A minibinder against an IS200/IS605 family transposase

The surface that the binder covers on this bacterial IS200/IS605 family transposase is made of strands rich in histidine, the loops beside them, and a few helical residues. It mixes aromatic and aliphatic side chains with charges of both signs.

Target sequence: MIKVLCVMKEKQSLSEVDKTKLYHVVFPTYGRLPLLVNPEQQQYVCTIVEEMIRFHTINISAYKVLTDHVHLLVKKEPGQSLPYIVKIVKGRTTHYFFQKYSDFKIDVGRSRLWAKGYHYTEIESERQLHVTTQYIKNNFDKYKNCK

Starting sequence of the 93-residue binder: MFNEEILELFEEALEEIEESDDPGVVIFDFREAVNKVLQKEVQEGDGSLKEFFAKLWMETEDEFAGYKSPTKKQIRKLVELYKKKFEEFLKKQ

In silico complex, binder last:
Amino acid sequence: MIKVLCVMKEKQSLSEVDKTKLYHVVFPTYGRLPLLVNPEQQQYVCTIVEEMIRFHTINISAYKVLTDHVHLLVKKEPGQSLPYIVKIVKGRTTHYFFQKYSDFKIDVGRSRLWAKGYHYTEIESERQLHVTTQYIKNNFDKYKNCK
Amino acid sequence: MFNEEILELFEEALEEIEESDDPGVVIFDFREAVNKVLQKEVQEGDGSLKEFFAKLWMETEDEFAGYKSPTKKQIRKLVELYKKKFEEFLKKQ
């Protein structure tokens, strides 16, 4: 971020190509099945994501793991690829999840944790960023943004 | 009982799609709400709704095989298709 700010040095006239971009990313579990209903398994996925954030493998400012999908607020630096970032998250979570839960199977001839593909929306304003962050971080005891 | 709850969720989702700035997210919220009803149905019913929706959800993977965000029109059509298939399922019960 500091590098981008130093290069830009101006307010609003700079090339959008030089800007960091923010994305709200969502992808479901394989078959959209509620594979993560077990709280310990769900929490373990969270642990894997937290390690990726801590070691700067990916730049995620907010996330939530649910029973059948994941929300990520991804900060993509110039030169990075959103598909690659998502691939890393899916790959690392799948790898360590099945390493710990080796008996976990989806009885369809393949073992996958996540579906192919993902939904994304570019975050284009500070208001959108705030609303999306609150939506992702919504804690029933803290916030009530939507159902 | 469970059928009416799910029909209400369909109507709520269709309304949310029209009002939402990010209709692609609505489908995920909708499925979560349906799955909560299905959890109750597994405990108190015969599990036929869970089986039906498990197959329906798998069909969605093929329809979203692209790696781009679906449009509002695409999401509306998908939810309407789900509702139609659910209504047909209900007629067979």

All structures here are computed, and every outcome is a predicted shift in binding rather than a measurement. Each variant is made from the incumbent, the best design up to that point, and all changes are to the binder. The starting design cannot be placed on the target with confidence.

Asp22Ser/Glu32His gives a large predicted gain and becomes the incumbent. The binder now has a defined position, with Ser22, in a loop, hydrogen-bonding to target Thr121. His32, in helix 2, rests against target Leu66, Asp68 and His69 and hydrogen-bonds to the aspartate. Replacing an acid beside that aspartate plausibly relieves repulsion, although the contributions of the two changes cannot be separated.

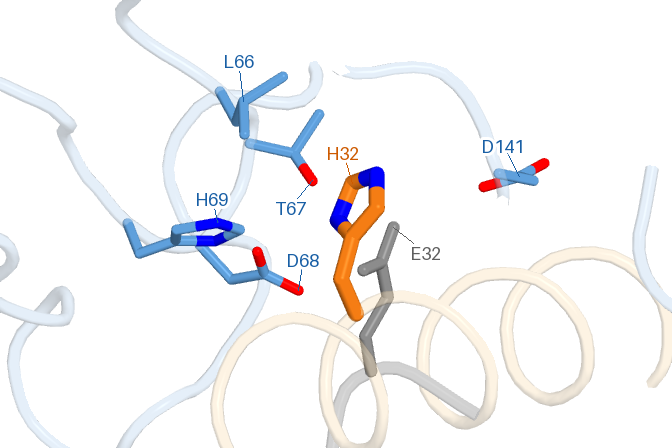
Glu32His, with the old side chain in gray, the new one in orange, and target residues including Leu66, Asp68 and His69 in blue. Throughout, dashed lines are the polar contacts of just the one model drawn; some don't hold up in repeat predictions, and the text doesn't count them.

Val25Ala/Lys36Leu, both in helix 2, is predicted to diminish binding greatly. Alanine keeps the valine's contact with target Tyr135 but not with target His24, while leucine gives up the lysine's salt bridge to target Asp141 and finds no lasting partner. Binder Asp29 trades a salt bridge with target Lys142 for hydrogen bonds to target His69 and His71. Lost charge pairs may explain the result.

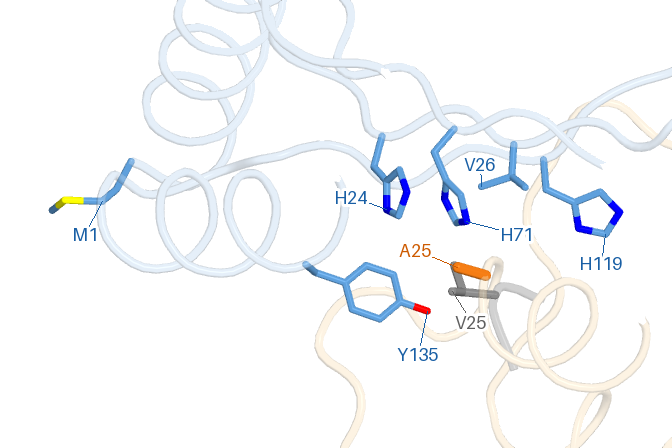
Val25Ala among target His24, Val26, His71 and Tyr135.

Asp21Phe/Phe28Ile underperforms in silico by a wide margin. Loop residue 21, previously unengaged, now meets target Gln128. In helix 2, Phe28 lies across target Val26, Phe27, Pro28, His69 and His119, whereas isoleucine misses the target's Phe27 and Pro28. A branched side chain may fit poorly where a flat ring lay, but the loop change could also be responsible.

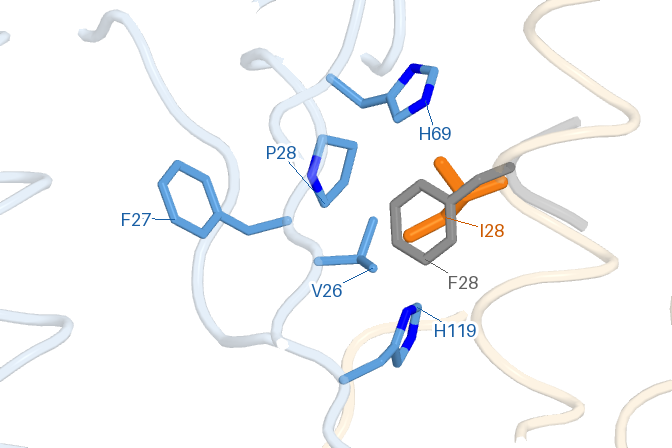
Phe28Ile beside target Val26, Phe27, Pro28, His69 and His119.

With Ala13Arg/Phe30Asn, predicted binding is essentially unchanged, and the incumbent stays. The original residues, in helices 1 and 2, only graze target Tyr143, and their replacements make no persistent contact. Helix 1 also loses other contacts with target Tyr143 and Asn145, which suggests that this edge of the interface contributes little.

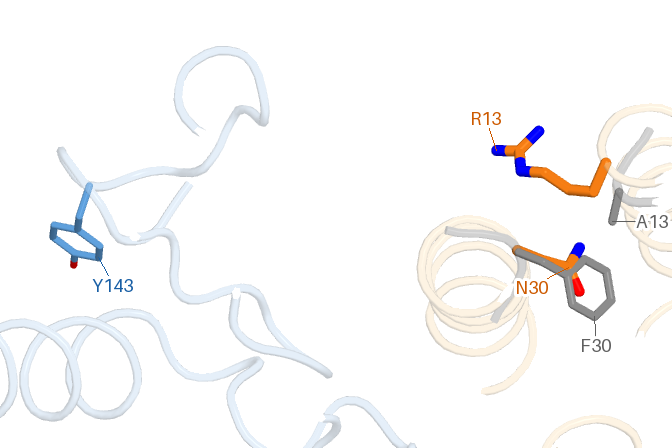
Ala13Arg/Phe30Asn with target Tyr143.

Glu12Ser/Asn35Arg brings a large predicted loss, and the binder can no longer be placed reliably. In the incumbent, Glu12 of helix 1 touches target Tyr143 and hydrogen-bonds to target Asn145. Asn35, in helix 2, sits against target Pro34 and hydrogen-bonds to target Asp68 and the backbone of target Arg32. Since the previous variant shed the Glu12 contacts without evident cost, the likelier cause is that arginine is too long to reproduce the asparagine's bridge between two target loops.

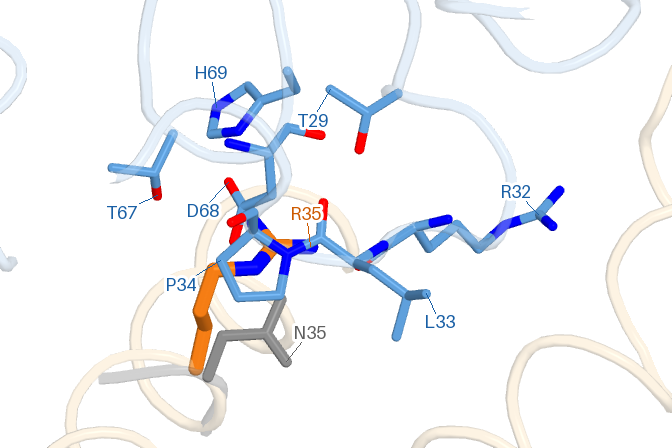
Asn35Arg, overlaid on the incumbent's pose, with target Arg32, Pro34 and Asp68.

Asp21His/Arg31Lys is expected to hurt severely, leaving no dependable model of the complex. Asp21 has no regular partner in the incumbent, while Arg31, in helix 2, lies against target Arg32 despite their shared charge. Arginines can stack their flat guanidinium groups, which lysine lacks. That is one possible explanation, though neither change is tested alone.

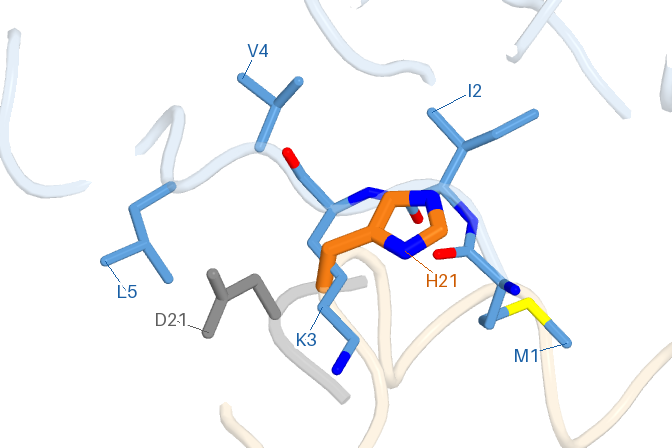
Asp21His, overlaid on the incumbent's pose, with target Met1 through Leu5.

For Asn35Val/Glu61Trp, predicted binding is much weaker, and the binder's position is again uncertain. Valine cannot form the side-chain hydrogen bonds of Asn35. Tryptophan adds bulk in helix 3, where Glu61 makes a backbone hydrogen bond with target Arg32. Either could matter, but two large losses involving Asn35 point toward a need for its small polar amide.

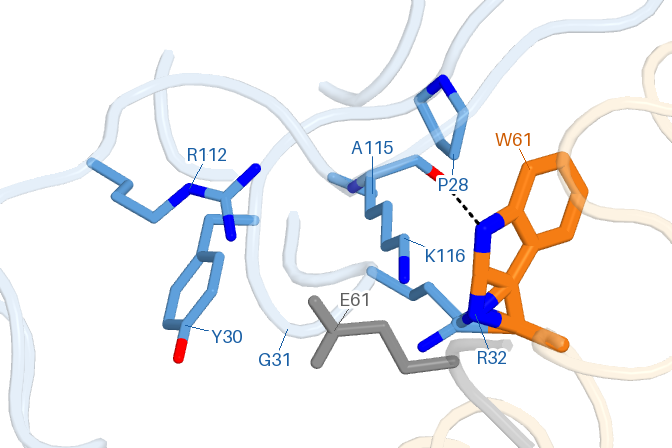
Glu61Trp with target Tyr30, Gly31, Arg32 and Lys116.

Gln39Leu/Ala65Asp outperforms the incumbent in silico and replaces it. In helix 2, Gln39 only brushes target Pro34, Val37 and Thr67, whereas leucine settles against the proline and valine, a nonpolar patch suited to it. Binder Ala54 also comes to rest on target Leu33. Loop residue 65 has no consistent contact before or after, so hydrophobic packing is the more evident explanation, without being proven.

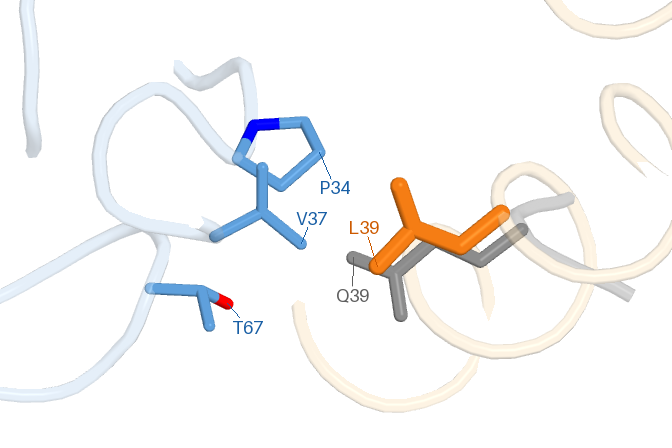
Gln39Leu beside target Pro34, Val37 and Thr67.

A large predicted loss follows from Phe28Arg/Glu61Val, which has no well-defined placement on the target. Arginine would bring a charge into the largely nonpolar site around target Val26 and Pro28. Valine removes an acid near target Arg32, although Glu61 makes only glancing contact there in this incumbent. Burial of the new charge seems the greater liability.

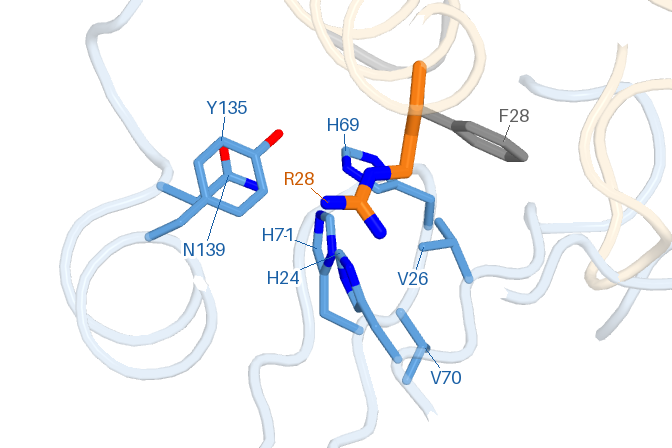
Phe28Arg, overlaid on the incumbent's pose, with target His24, Val26, His69 and His71.

Val25Ala/Phe28Ala is predicted to boost binding and is carried forward. Both side chains do less than before: Ala25 only skims target Tyr135 and its neighbors, and Ala28 retains just target His69 from the ring's broad footprint. The binder shifts, however, so that its Ser22 hydrogen-bonds to target His24 and its Asp29 to target His69 and His71. Smaller side chains may let helix 2 seat better against these strands. Val25Ala and the same Asp29 bonds also appeared in a large predicted loss alongside Lys36Leu, so neither guarantees a gain.

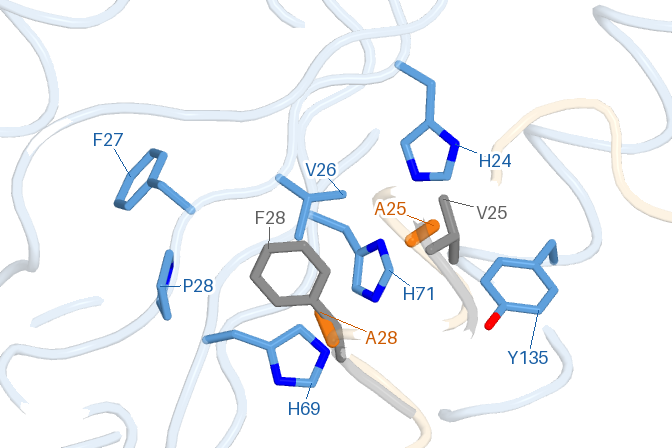
Val25Ala/Phe28Ala with target His24, Val26, His69, His71 and Tyr135.

Lys68Ala/Ser69Ala performs about as well as the incumbent in silico and is not kept. This binder loop loses the lysine's contact with target Tyr118 and the serine's hydrogen bond to the backbone of target Tyr120. Both alanines still touch target Tyr120, and the main-chain hydrogen bond from binder residue 68 survives, suggesting that the loop depends little on these side chains.

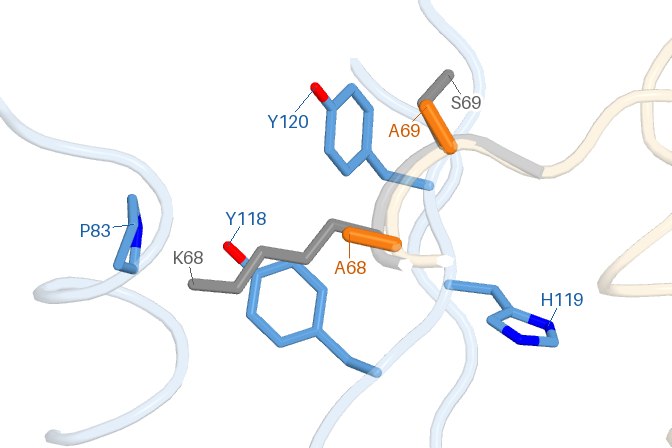
Lys68Ala/Ser69Ala beside target Tyr118, His119 and Tyr120.

His32Glu/Ala54Ser is expected to hurt. Glutamate occupies the histidine's site and still makes hydrogen bonds, but it puts a negative charge close to target Asp68. In helix 3, serine loosens the alanine's contact with target Leu33. Repulsion and poorer nonpolar packing may both contribute, and a new salt bridge from binder Glu16 to target Lys142 does not make up the difference.

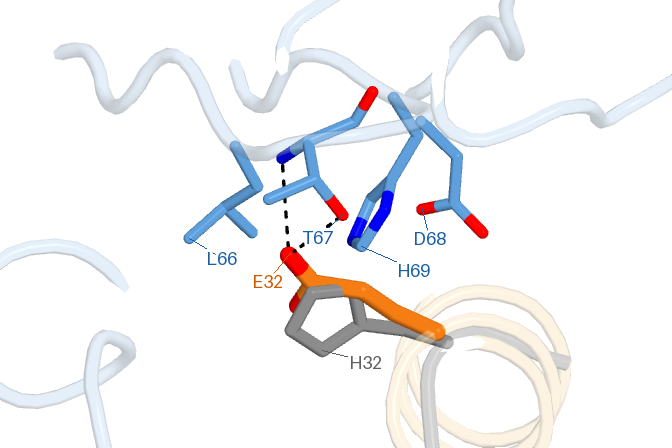
His32Glu with target Leu66, Thr67, Asp68 and His69.

Ala33Gly/Met58Phe makes no appreciable predicted difference, so the incumbent stands. Position 33, in helix 2, goes from no stable contact to a faint one with target Tyr143. In helix 3, the methionine's contact with target Gly31 gives way to a light touch of phenylalanine on target Tyr30. Neither original side chain appears critical.

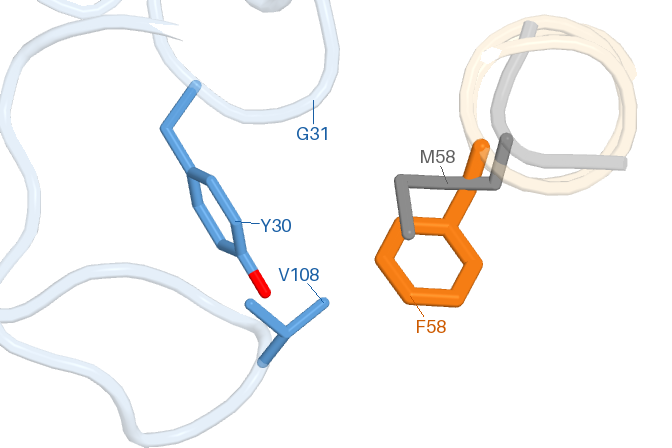
Met58Phe with target Tyr30, Gly31 and Val108.

Met58Phe/Ser69Ala is likewise neutral in silico and is set aside. Phenylalanine lies more fully against target Tyr30 here, and alanine again forfeits the serine's hydrogen bond to target Tyr120. Each change has now appeared in two neutral pairings, which strengthens the inference that both are tolerated.

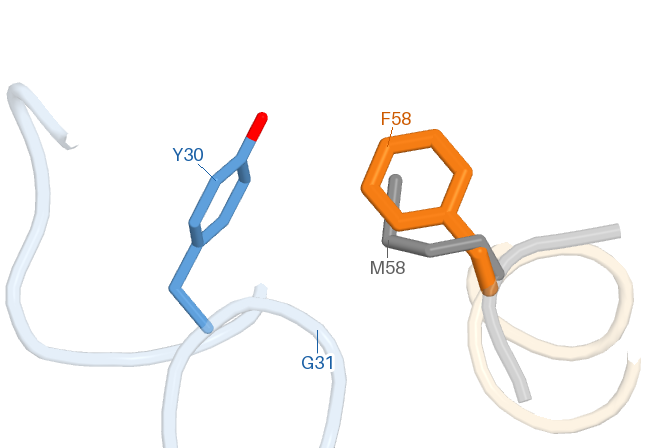
Met58Phe beside target Tyr30 and Gly31.

With His32Glu/Lys50Ala, predicted binding is far weaker. Glutamate once more sits near target Asp68, while position 50, in helix 3, has no sustained contact as either residue. The recurrence supports repulsion at binder position 32, but the contacts do not explain why this loss exceeds that of His32Glu/Ala54Ser.

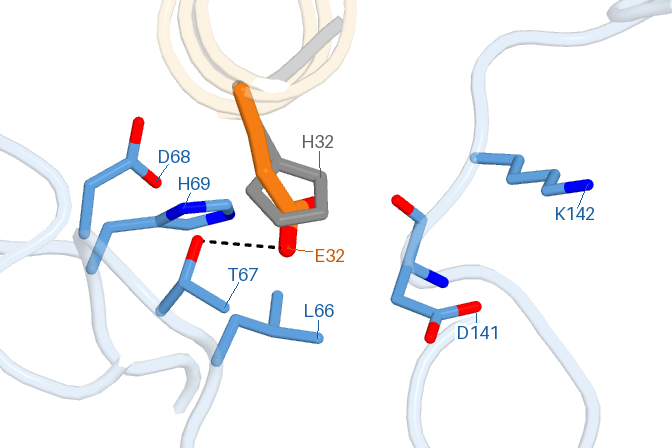
His32Glu among target Leu66, Thr67, Asp68, His69 and Asp141.

Trp57His/Phe64Leu, both in helix 3, leaves predicted binding about level and is not adopted. The smaller histidine loses most of the tryptophan's contact with target Arg32. Leucine, replacing a phenylalanine that scarcely reaches target His119, leans on that same arginine and makes a backbone hydrogen bond with target His119. The two changes may offset each other.

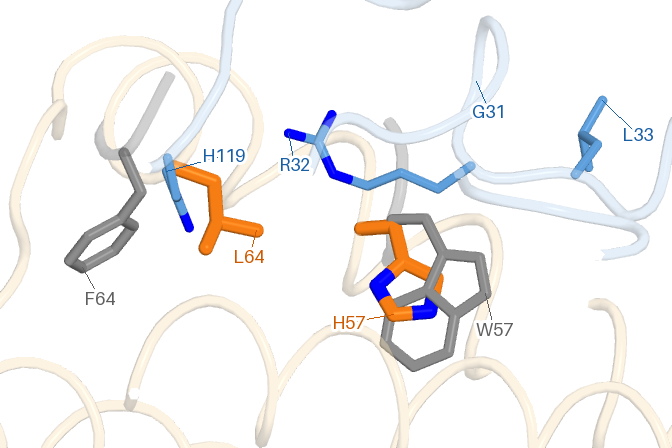
Trp57His/Phe64Leu with target Gly31, Arg32, Leu33 and His119.

The best design overall is therefore Asp22Ser/Val25Ala/Phe28Ala/Glu32His/Gln39Leu/Ala65Asp, a large predicted gain over the start, with a confidently modelled interface. In this complex binder Asp65, unengaged when introduced, forms a salt bridge with target Arg32.

Final sequence: MFNEEILELFEEALEEIEESDSPGAVIADFRHAVNKVLLKEVQEGDGSLKEFFAKLWMETEDEFDGYKSPTKKQIRKLVELYKKKFEEFLKKQ

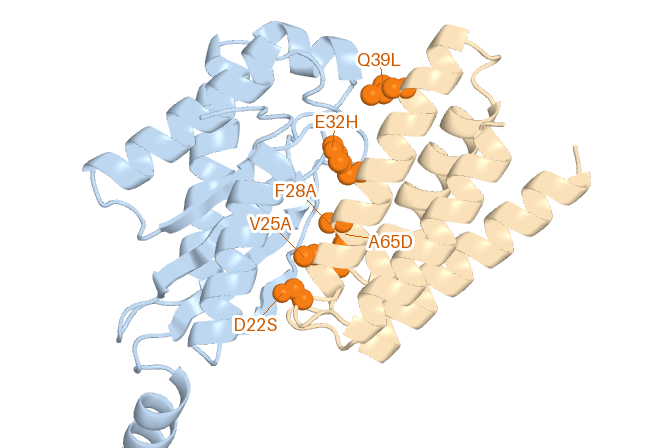
The whole final complex, with the target in pale blue, the binder in pale orange, and side chains that differ from the start as orange spheres.

The predictions favor a binder whose helix 2 carries the center of the interface. They prefer histidine at position 32, hydrogen-bonding to target Thr67 and Asp68, and asparagine at 35, linking target Asp68 to the backbone of target Arg32. Leucine at 39 suits the nonpolar patch at target Pro34. Alanines at 25 and 28 are favored as a pair, in an arrangement where binder Asp29 bonds to target His69, His71 and Tyr135 and binder Ser22 to target His24. Around target Arg32, the favored design places its own Arg31, Trp57, Glu61 and Asp65, with its Ala54 on target Leu33. The binder loop at 67 to 70 runs along target His119 and Tyr120, held in part by main-chain hydrogen bonds, and binder positions 58, 68 and 69 appear tolerant of the substitutions tried.

The predictions argue most consistently against an acid at binder position 32 and against replacing Asn35. They also disfavor the variants with isoleucine or arginine at 28, lysine at 31 or leucine at 36, although each of those cautions rests on a single variant that carries a second change.